# Designing a minibinder for a GPP34 family phosphoprotein

The target is a GPP34 family phosphoprotein from Rhodococcus rhodnii.

Target sequence: MAATPTLAEDLLLLLFDPRSGTIAGEGTLFYTLGGAILAELARSGKVTVEGRRVATADTTPPADPFLAEQWERIGARPRSVQTVIAEVGPRLRAPVLDRLVERGDIRLTAISRG

Starting binder: MKLELTEESRKRRKEREERVVEVFKLAMELGAKPLVDILYKLLKKAPLSDGAREALRELREKYERRKEE

The predicted pose of the binder on its target:
Amino acid sequence: MAATPTLAEDLLLLLFDPRSGTIAGEGTLFYTLGGAILAELARSGKVTVEGRRVATADTTPPADPFLAEQWERIGARPRSVQTVIAEVGPRLRAPVLDRLVERGDIRLTAISRG
Amino acid sequence: MKLELTEESRKRRKEREERVVEVFKLAMELGAKPLVDILYKLLKKAPLSDGAREALRELREKYERRKEE
């Protein structure tokens, strides 16, 4: 239950350019973050990958609610690795950034209400 | 809104690099070639330590050899 970042969070941080405030590869971020989510779930045994098809491997969802949401989207029906990454990834940028801000790894500078 | 990397985050850079190398390795094990290619291109541009850069190079070469060389 530690505040260890997900692999997706660490990937985004490494791609972050602090001088410009931009993320390298914004246009492919959906794919790279989706891949990181899949990799983390596979590493923790929450999905299996057989013959390049992915399915949930365990009836117990991940403890992290963020990961649990993605785990549920993957589902028990086997689907190709590419399809799973493309389905999960497009919705990841905002919640990954929100988690980094909440953890204190990135700061959002609000626009003055003047 | 503007994003800024905090000083605390900068202090954990080496640990972060190790975890991202792990993402690359897992992408190779998943057989997700487009993911491997995209990650390699992006990470080559990142300011990585020499150790992490070498680890990525070695993993990519291993992956390319498995593609029938």

Every structure and outcome here is a prediction, and none rests on a binding measurement.

## 1. K2P and E4A

Binding after K2P and E4A is predicted to be about the same, so the starting design remains the baseline. Both changes fall in the binder's N-terminal strand. Proline has no backbone NH, and position 2 loses its backbone hydrogen bond to target T109. A4 gives up a hydrogen bond to T109 too, but keeps the backbone pairing with target R107. This stretch appears able to spare some polar contacts.

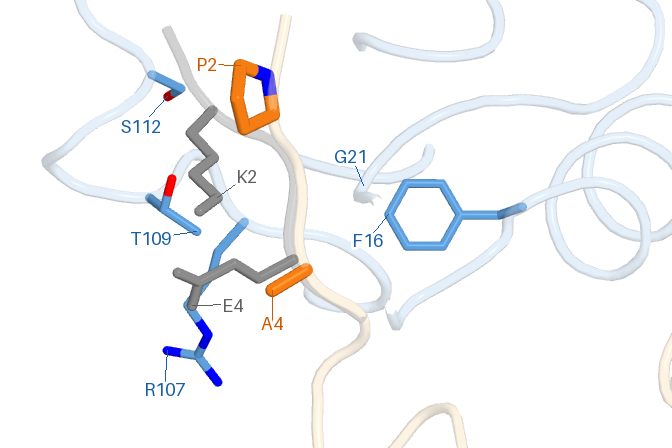
K2P and E4A beside target F16, R107 and T109, with old side chains gray, new ones orange and target residues blue. In every panel, a dashed line is a polar contact in that particular model; only those that persist from model to model count as bonds in the text.

## 2. K2W

The K2W variant brings no predicted gain or loss and is set aside. The tryptophan keeps the backbone bond to target T109 and lays its ring against target S20, G21 and I111, while binder M1 loses touch with target A110. Covering more surface need not improve a design.

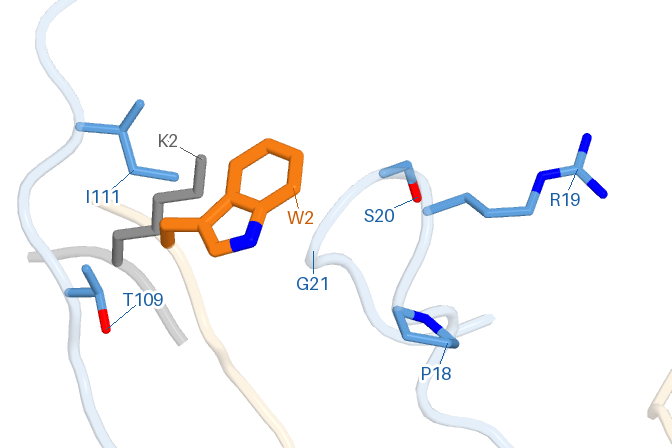
K2W with target S20, G21, T109 and I111.

## 3. L35V

If L35V were made, predicted binding would be essentially untouched, so leucine stays. In the binder's second helix, valine meets the same target residues as leucine, Y31 and G35, and nearby binder I38 gains contact with target T28. The shorter hydrophobic side chain seems sufficient here.

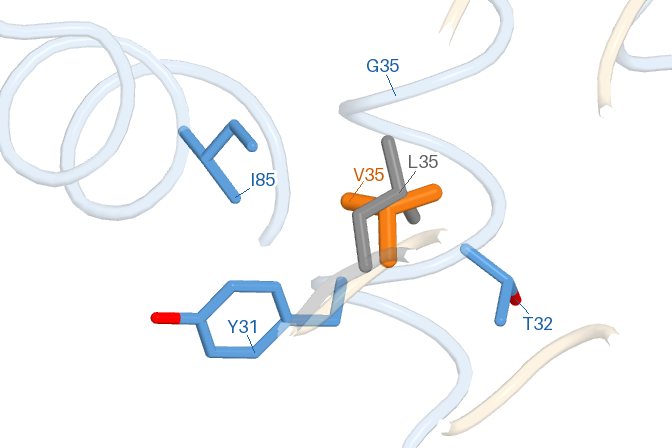
L35V with target Y31, T32 and G35.

## 4. G31D and A32L

Computationally, the binder carrying G31D and A32L compares favorably with the baseline and replaces it. Both positions lie in the loop between the first two helices. Binder A32 only grazes target V81 and Q82, whereas leucine rests against V81. Binder G31 skims target R52, and the aspartate makes no lasting contact. Nearby, binder L30 trades target L38 for A42. The new hydrophobic contact is a plausible cause, but the two changes are not tested apart.

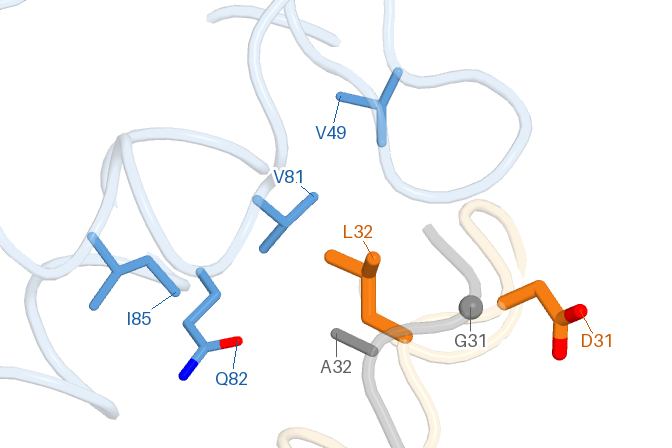
G31D and A32L with target V49, V81, Q82 and I85.

## 5. L26Y and L42E

Against the target, L26Y with L42E makes for a worse predicted binder, and both are dropped. In the first helix, Y26 keeps leucine's contacts with target A39 and R43 and adds A42, which binder L30 loses. In the second, E42 leaves target L15 and hydrogen-bonds to the backbone of target G25. Trading a hydrophobic contact for a charged group may be costly, though the tyrosine could also be responsible.

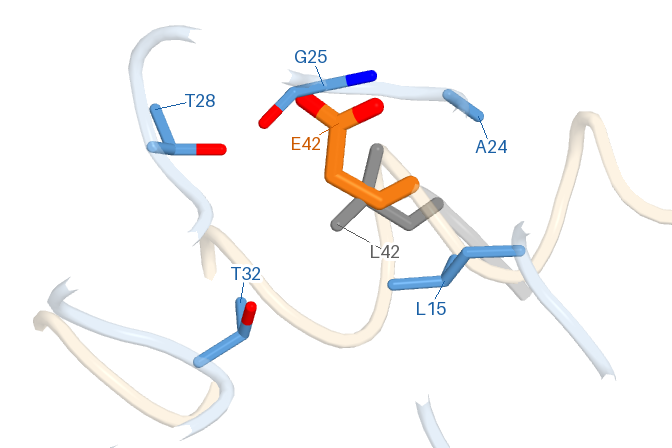
L42E with target L15, G25 and T32.

## 6. R16T

The predicted affinity of the R16T variant comes out ahead, making it the new baseline. Threonine occupies the same spot on the first helix, against target D10, L13 and L14. Around it, binder S9 gains contact with target L13 and a hydrogen bond to the backbone of target D105, and binder R13 reaches target L14. A compact side chain may suit this leucine-rich surface better than a long, charged one, letting its neighbors settle closer.

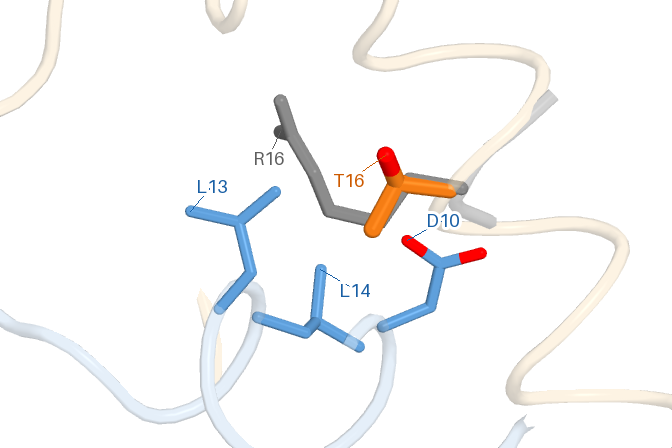
R16T with target D10, L13 and L14.

## 7. E8D and L43F

Binding after E8D and L43F is predicted to be weaker, so neither is kept. At the start of the first helix, either acid merely brushes target G104 and D105. In the second helix, binder L43 hardly reaches target L14 and L15, while phenylalanine presses against target L11 and L14. Binder L42 loses contact with target G25. The ring may crowd its surroundings, but the contacts do not settle which change hurts.

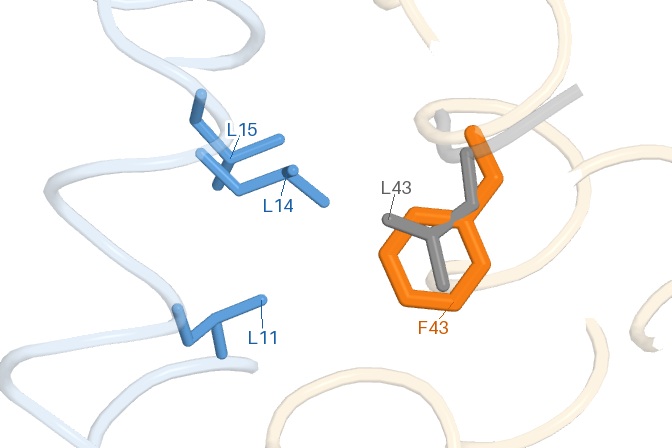
L43F with target L11, L14 and L15.

## 8. K2N

The K2N variant is predicted to bind about as well as the baseline, which stands. Asparagine preserves the strand's backbone bond to target T109 but lacks lysine's contact with target I111, and binder E4 loses its hydrogen bond to T109. Neither loss seems to matter much.

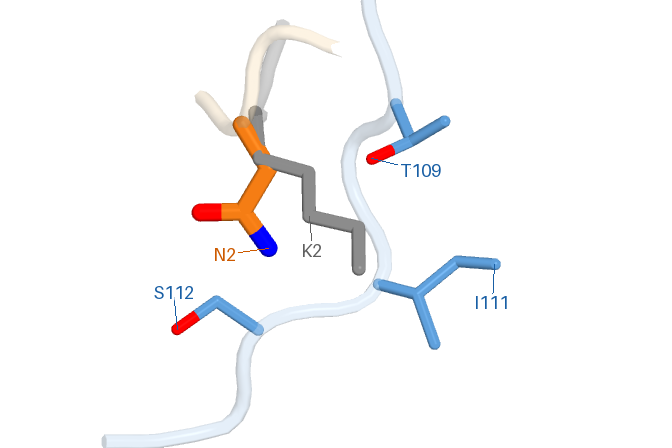
K2N with target T109, I111 and S112.

## 9. M1N and L5V

If M1N and L5V were made, binding would be expected to stay much the same, so they are not adopted. At the binder's tip, N1 retains only target L108, where methionine also touches T109 and A110. In the strand, V5 keeps target F16 and exchanges P18 for L13 and I106. Binder S9 loses its hydrogen bond to target D105. Valine suits strands and remains hydrophobic, which may explain the tolerance.

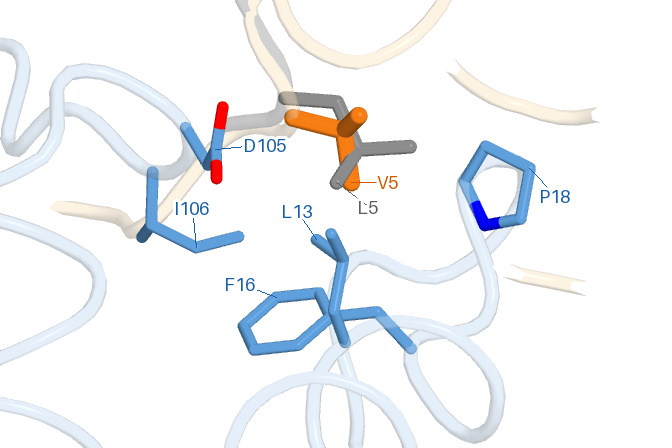
L5V with target L13, F16, P18 and I106.

## 10. M1S and S9A

Computationally, the binder carrying M1S and S9A outperforms the baseline and takes its place. Binder S1 touches only target L108, giving up T109 and A110. Binder A9 stays against target L13 and D105 but lacks serine's hydrogen bond to the D105 backbone. These losses do not explain a gain. Alanine favors helices and may steady the first one, although its effect is not separated from that of M1S.

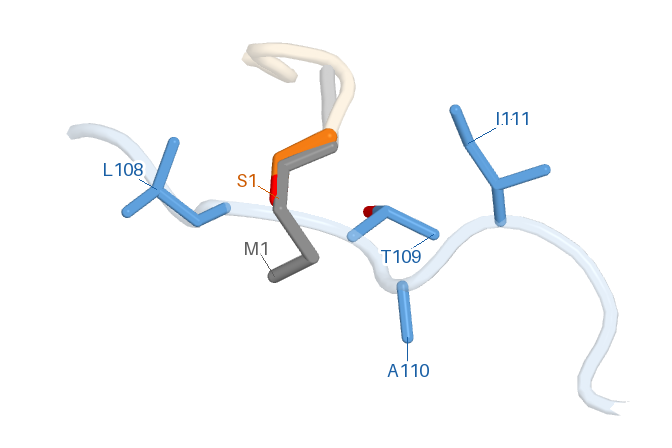
M1S with target L108, T109 and A110.

## 11. L39V

Against the target, L39V makes for a far worse predicted binder and is rejected. Binder L39 extends from the second helix to target L11 and T32. Valine loses L11 and scarcely reaches T32. Farther away, binder E4 loses its salt bridge to target R107, and binder R19 its hydrogen bond to the backbone of target T6. The shorter side chain probably leaves a gap in the hydrophobic interface. The same substitution is tolerated at position 35, where both partners stay within reach.

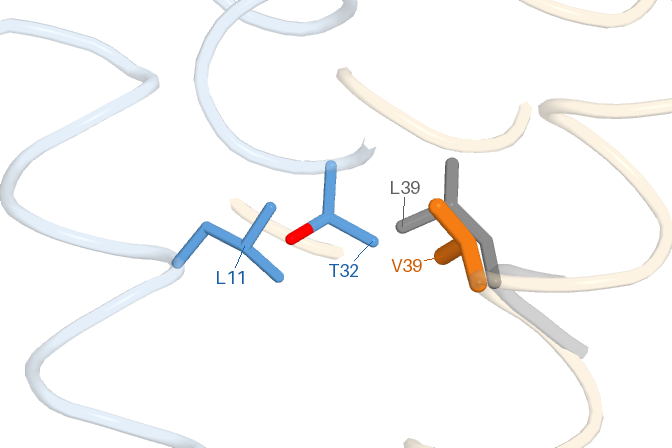
L39V with target L11 and T32.

## 12. K2N

The predicted affinity of K2N, now on the updated baseline, comes out even, and lysine is retained. The backbone bond to target T109 persists, and this time asparagine gains the contact with target I111. That contact comes and goes with little apparent consequence.

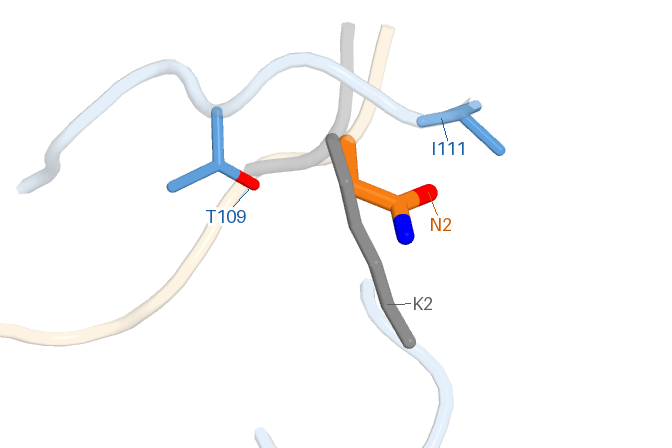
K2N with target T109 and I111.

## 13. K2N and E4K

Binding after K2N and E4K is modelled as about the same, leaving the baseline in place. Binder N2 keeps its backbone pairing with target T109 and adds another hydrogen bond to it. Reversing the charge at position 4 removes the salt bridge to target R107, but K4 still pairs with that residue's backbone and leans against T109.

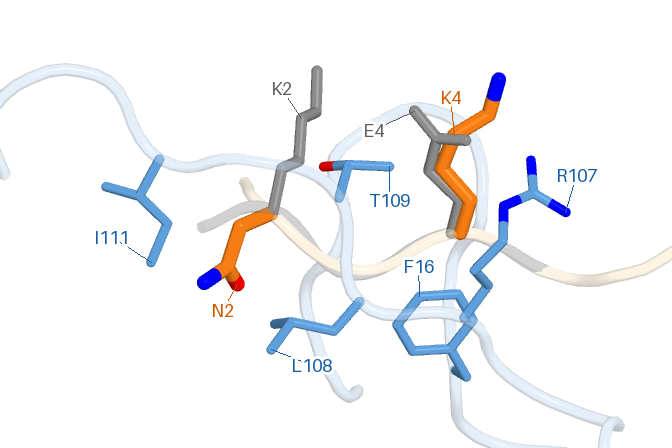
K2N and E4K with target R107, T109 and I111.

## 14. E4K

The E4K variant alone also shows no predicted gain or loss and is not kept. Again the salt bridge to target R107 disappears, the backbone bond survives and lysine touches target T109. N2 was therefore probably not masking a penalty in the previous design. Exposed salt bridges often contribute little, because water solvates the separate charges well.

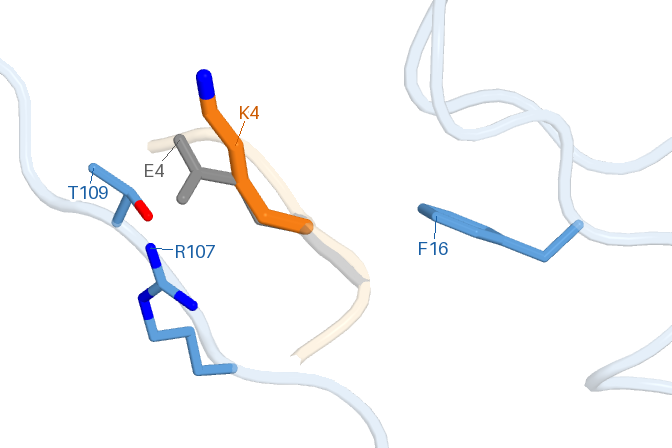
E4K with target F16, R107 and T109.

## 15. K2N and G51E

If K2N and G51E were made, predicted binding would hardly move, so the baseline holds. Binder N2 maintains the usual backbone bond to target T109. Position 51 lies in the third helix, where neither glycine nor glutamate has a persistent target contact, consistent with the neutral result.

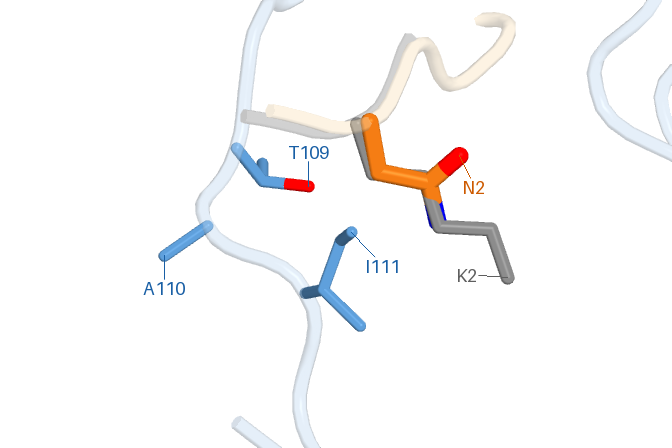
K2N with target T109, A110 and I111.

## 16. L3V

Computationally, the binder carrying L3V compares unfavorably with the baseline and is discarded. From the strand, binder L3 reaches into a hydrophobic cluster of target F16, L97, I106 and L108. Valine keeps the others but falls short of L97. Filling this pocket appears to matter more than valine's preference for strands.

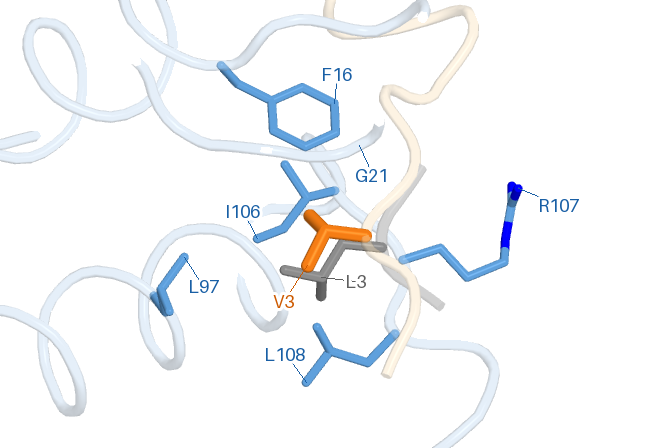
L3V with target F16, L97, I106 and L108.

## 17. L48V

Against the target, L48V makes for an essentially unchanged binder in the prediction, and leucine remains. Either side chain at this loop position touches target L14, and binder R13 gains a hydrogen bond to the L14 backbone. As at position 35, shortening seems harmless when the partner is still reached.

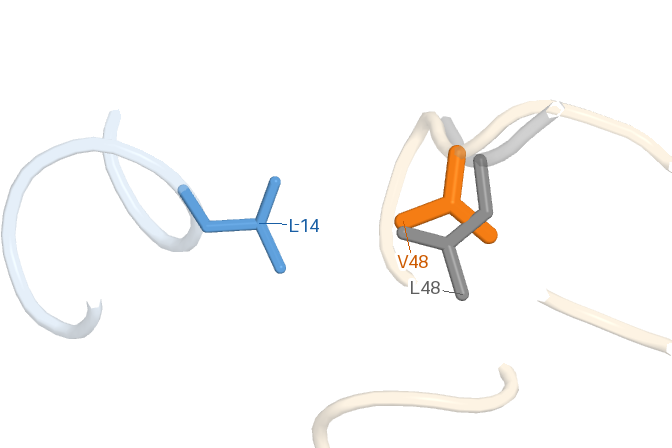
L48V with target L14.

## 18. V20I and L32W

The predicted affinity of the variant with V20I and L32W comes out far behind, and both are dropped. In the first helix, I20 meets target D10, L11 and L14, just as valine does. In the loop, W32 keeps target V81, adds Y31, G35, L38 and I85, and hydrogen-bonds to Y31. Binder R19 loses its bond to the backbone of target T6. Either larger side chain might wedge the partners out of position, but the contacts do not identify the cause.

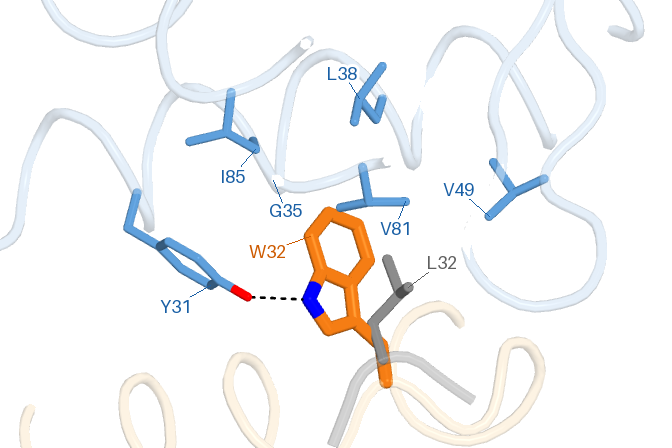
L32W with target Y31, G35, L38, V81 and I85.

## What the predictions favor

The best design is design 10, which carries M1S, S9A, R16T, G31D and A32L and is predicted to bind far better than the start.

Final binder: SKLELTEEARKRRKETEERVVEVFKLAMELDLKPLVDILYKLLKKAPLSDGAREALRELREKYERRKEE

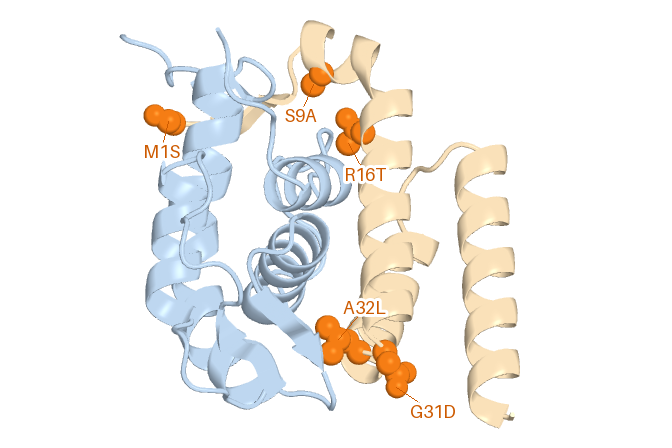
The final complex, with the target pale blue, the binder pale orange and the changed side chains as orange spheres.

The predictions favor a strand paired through its backbone with target R107 and T109, with binder L3 reaching target L97. Binder position 5 takes leucine or valine against target F16, while positions 2 and 4 accept varied side chains.

Along the first helix, they favor threonine over arginine at binder position 16, and alanine at 9 in combination with S1. Binder V20 covers target L11 and L14. Binder T6, R12 and R19 supply polar contacts to target D105 and D10, though these three are never varied.

Beyond that helix, the clearest preference is for binder L39 against target L11 and T32. Binder L32, introduced with D31, covers target V81, and L42 covers target L15. Valine suffices at binder positions 35 and 48.

The changes to avoid are shortening binder L3 or L39 and the pairs L26Y with L42E, E8D with L43F, and V20I with L32W. Each pair introduces an aromatic ring that gains contacts, yet predicted binding falls. This target appears to favor aliphatic side chains just long enough to reach their partners.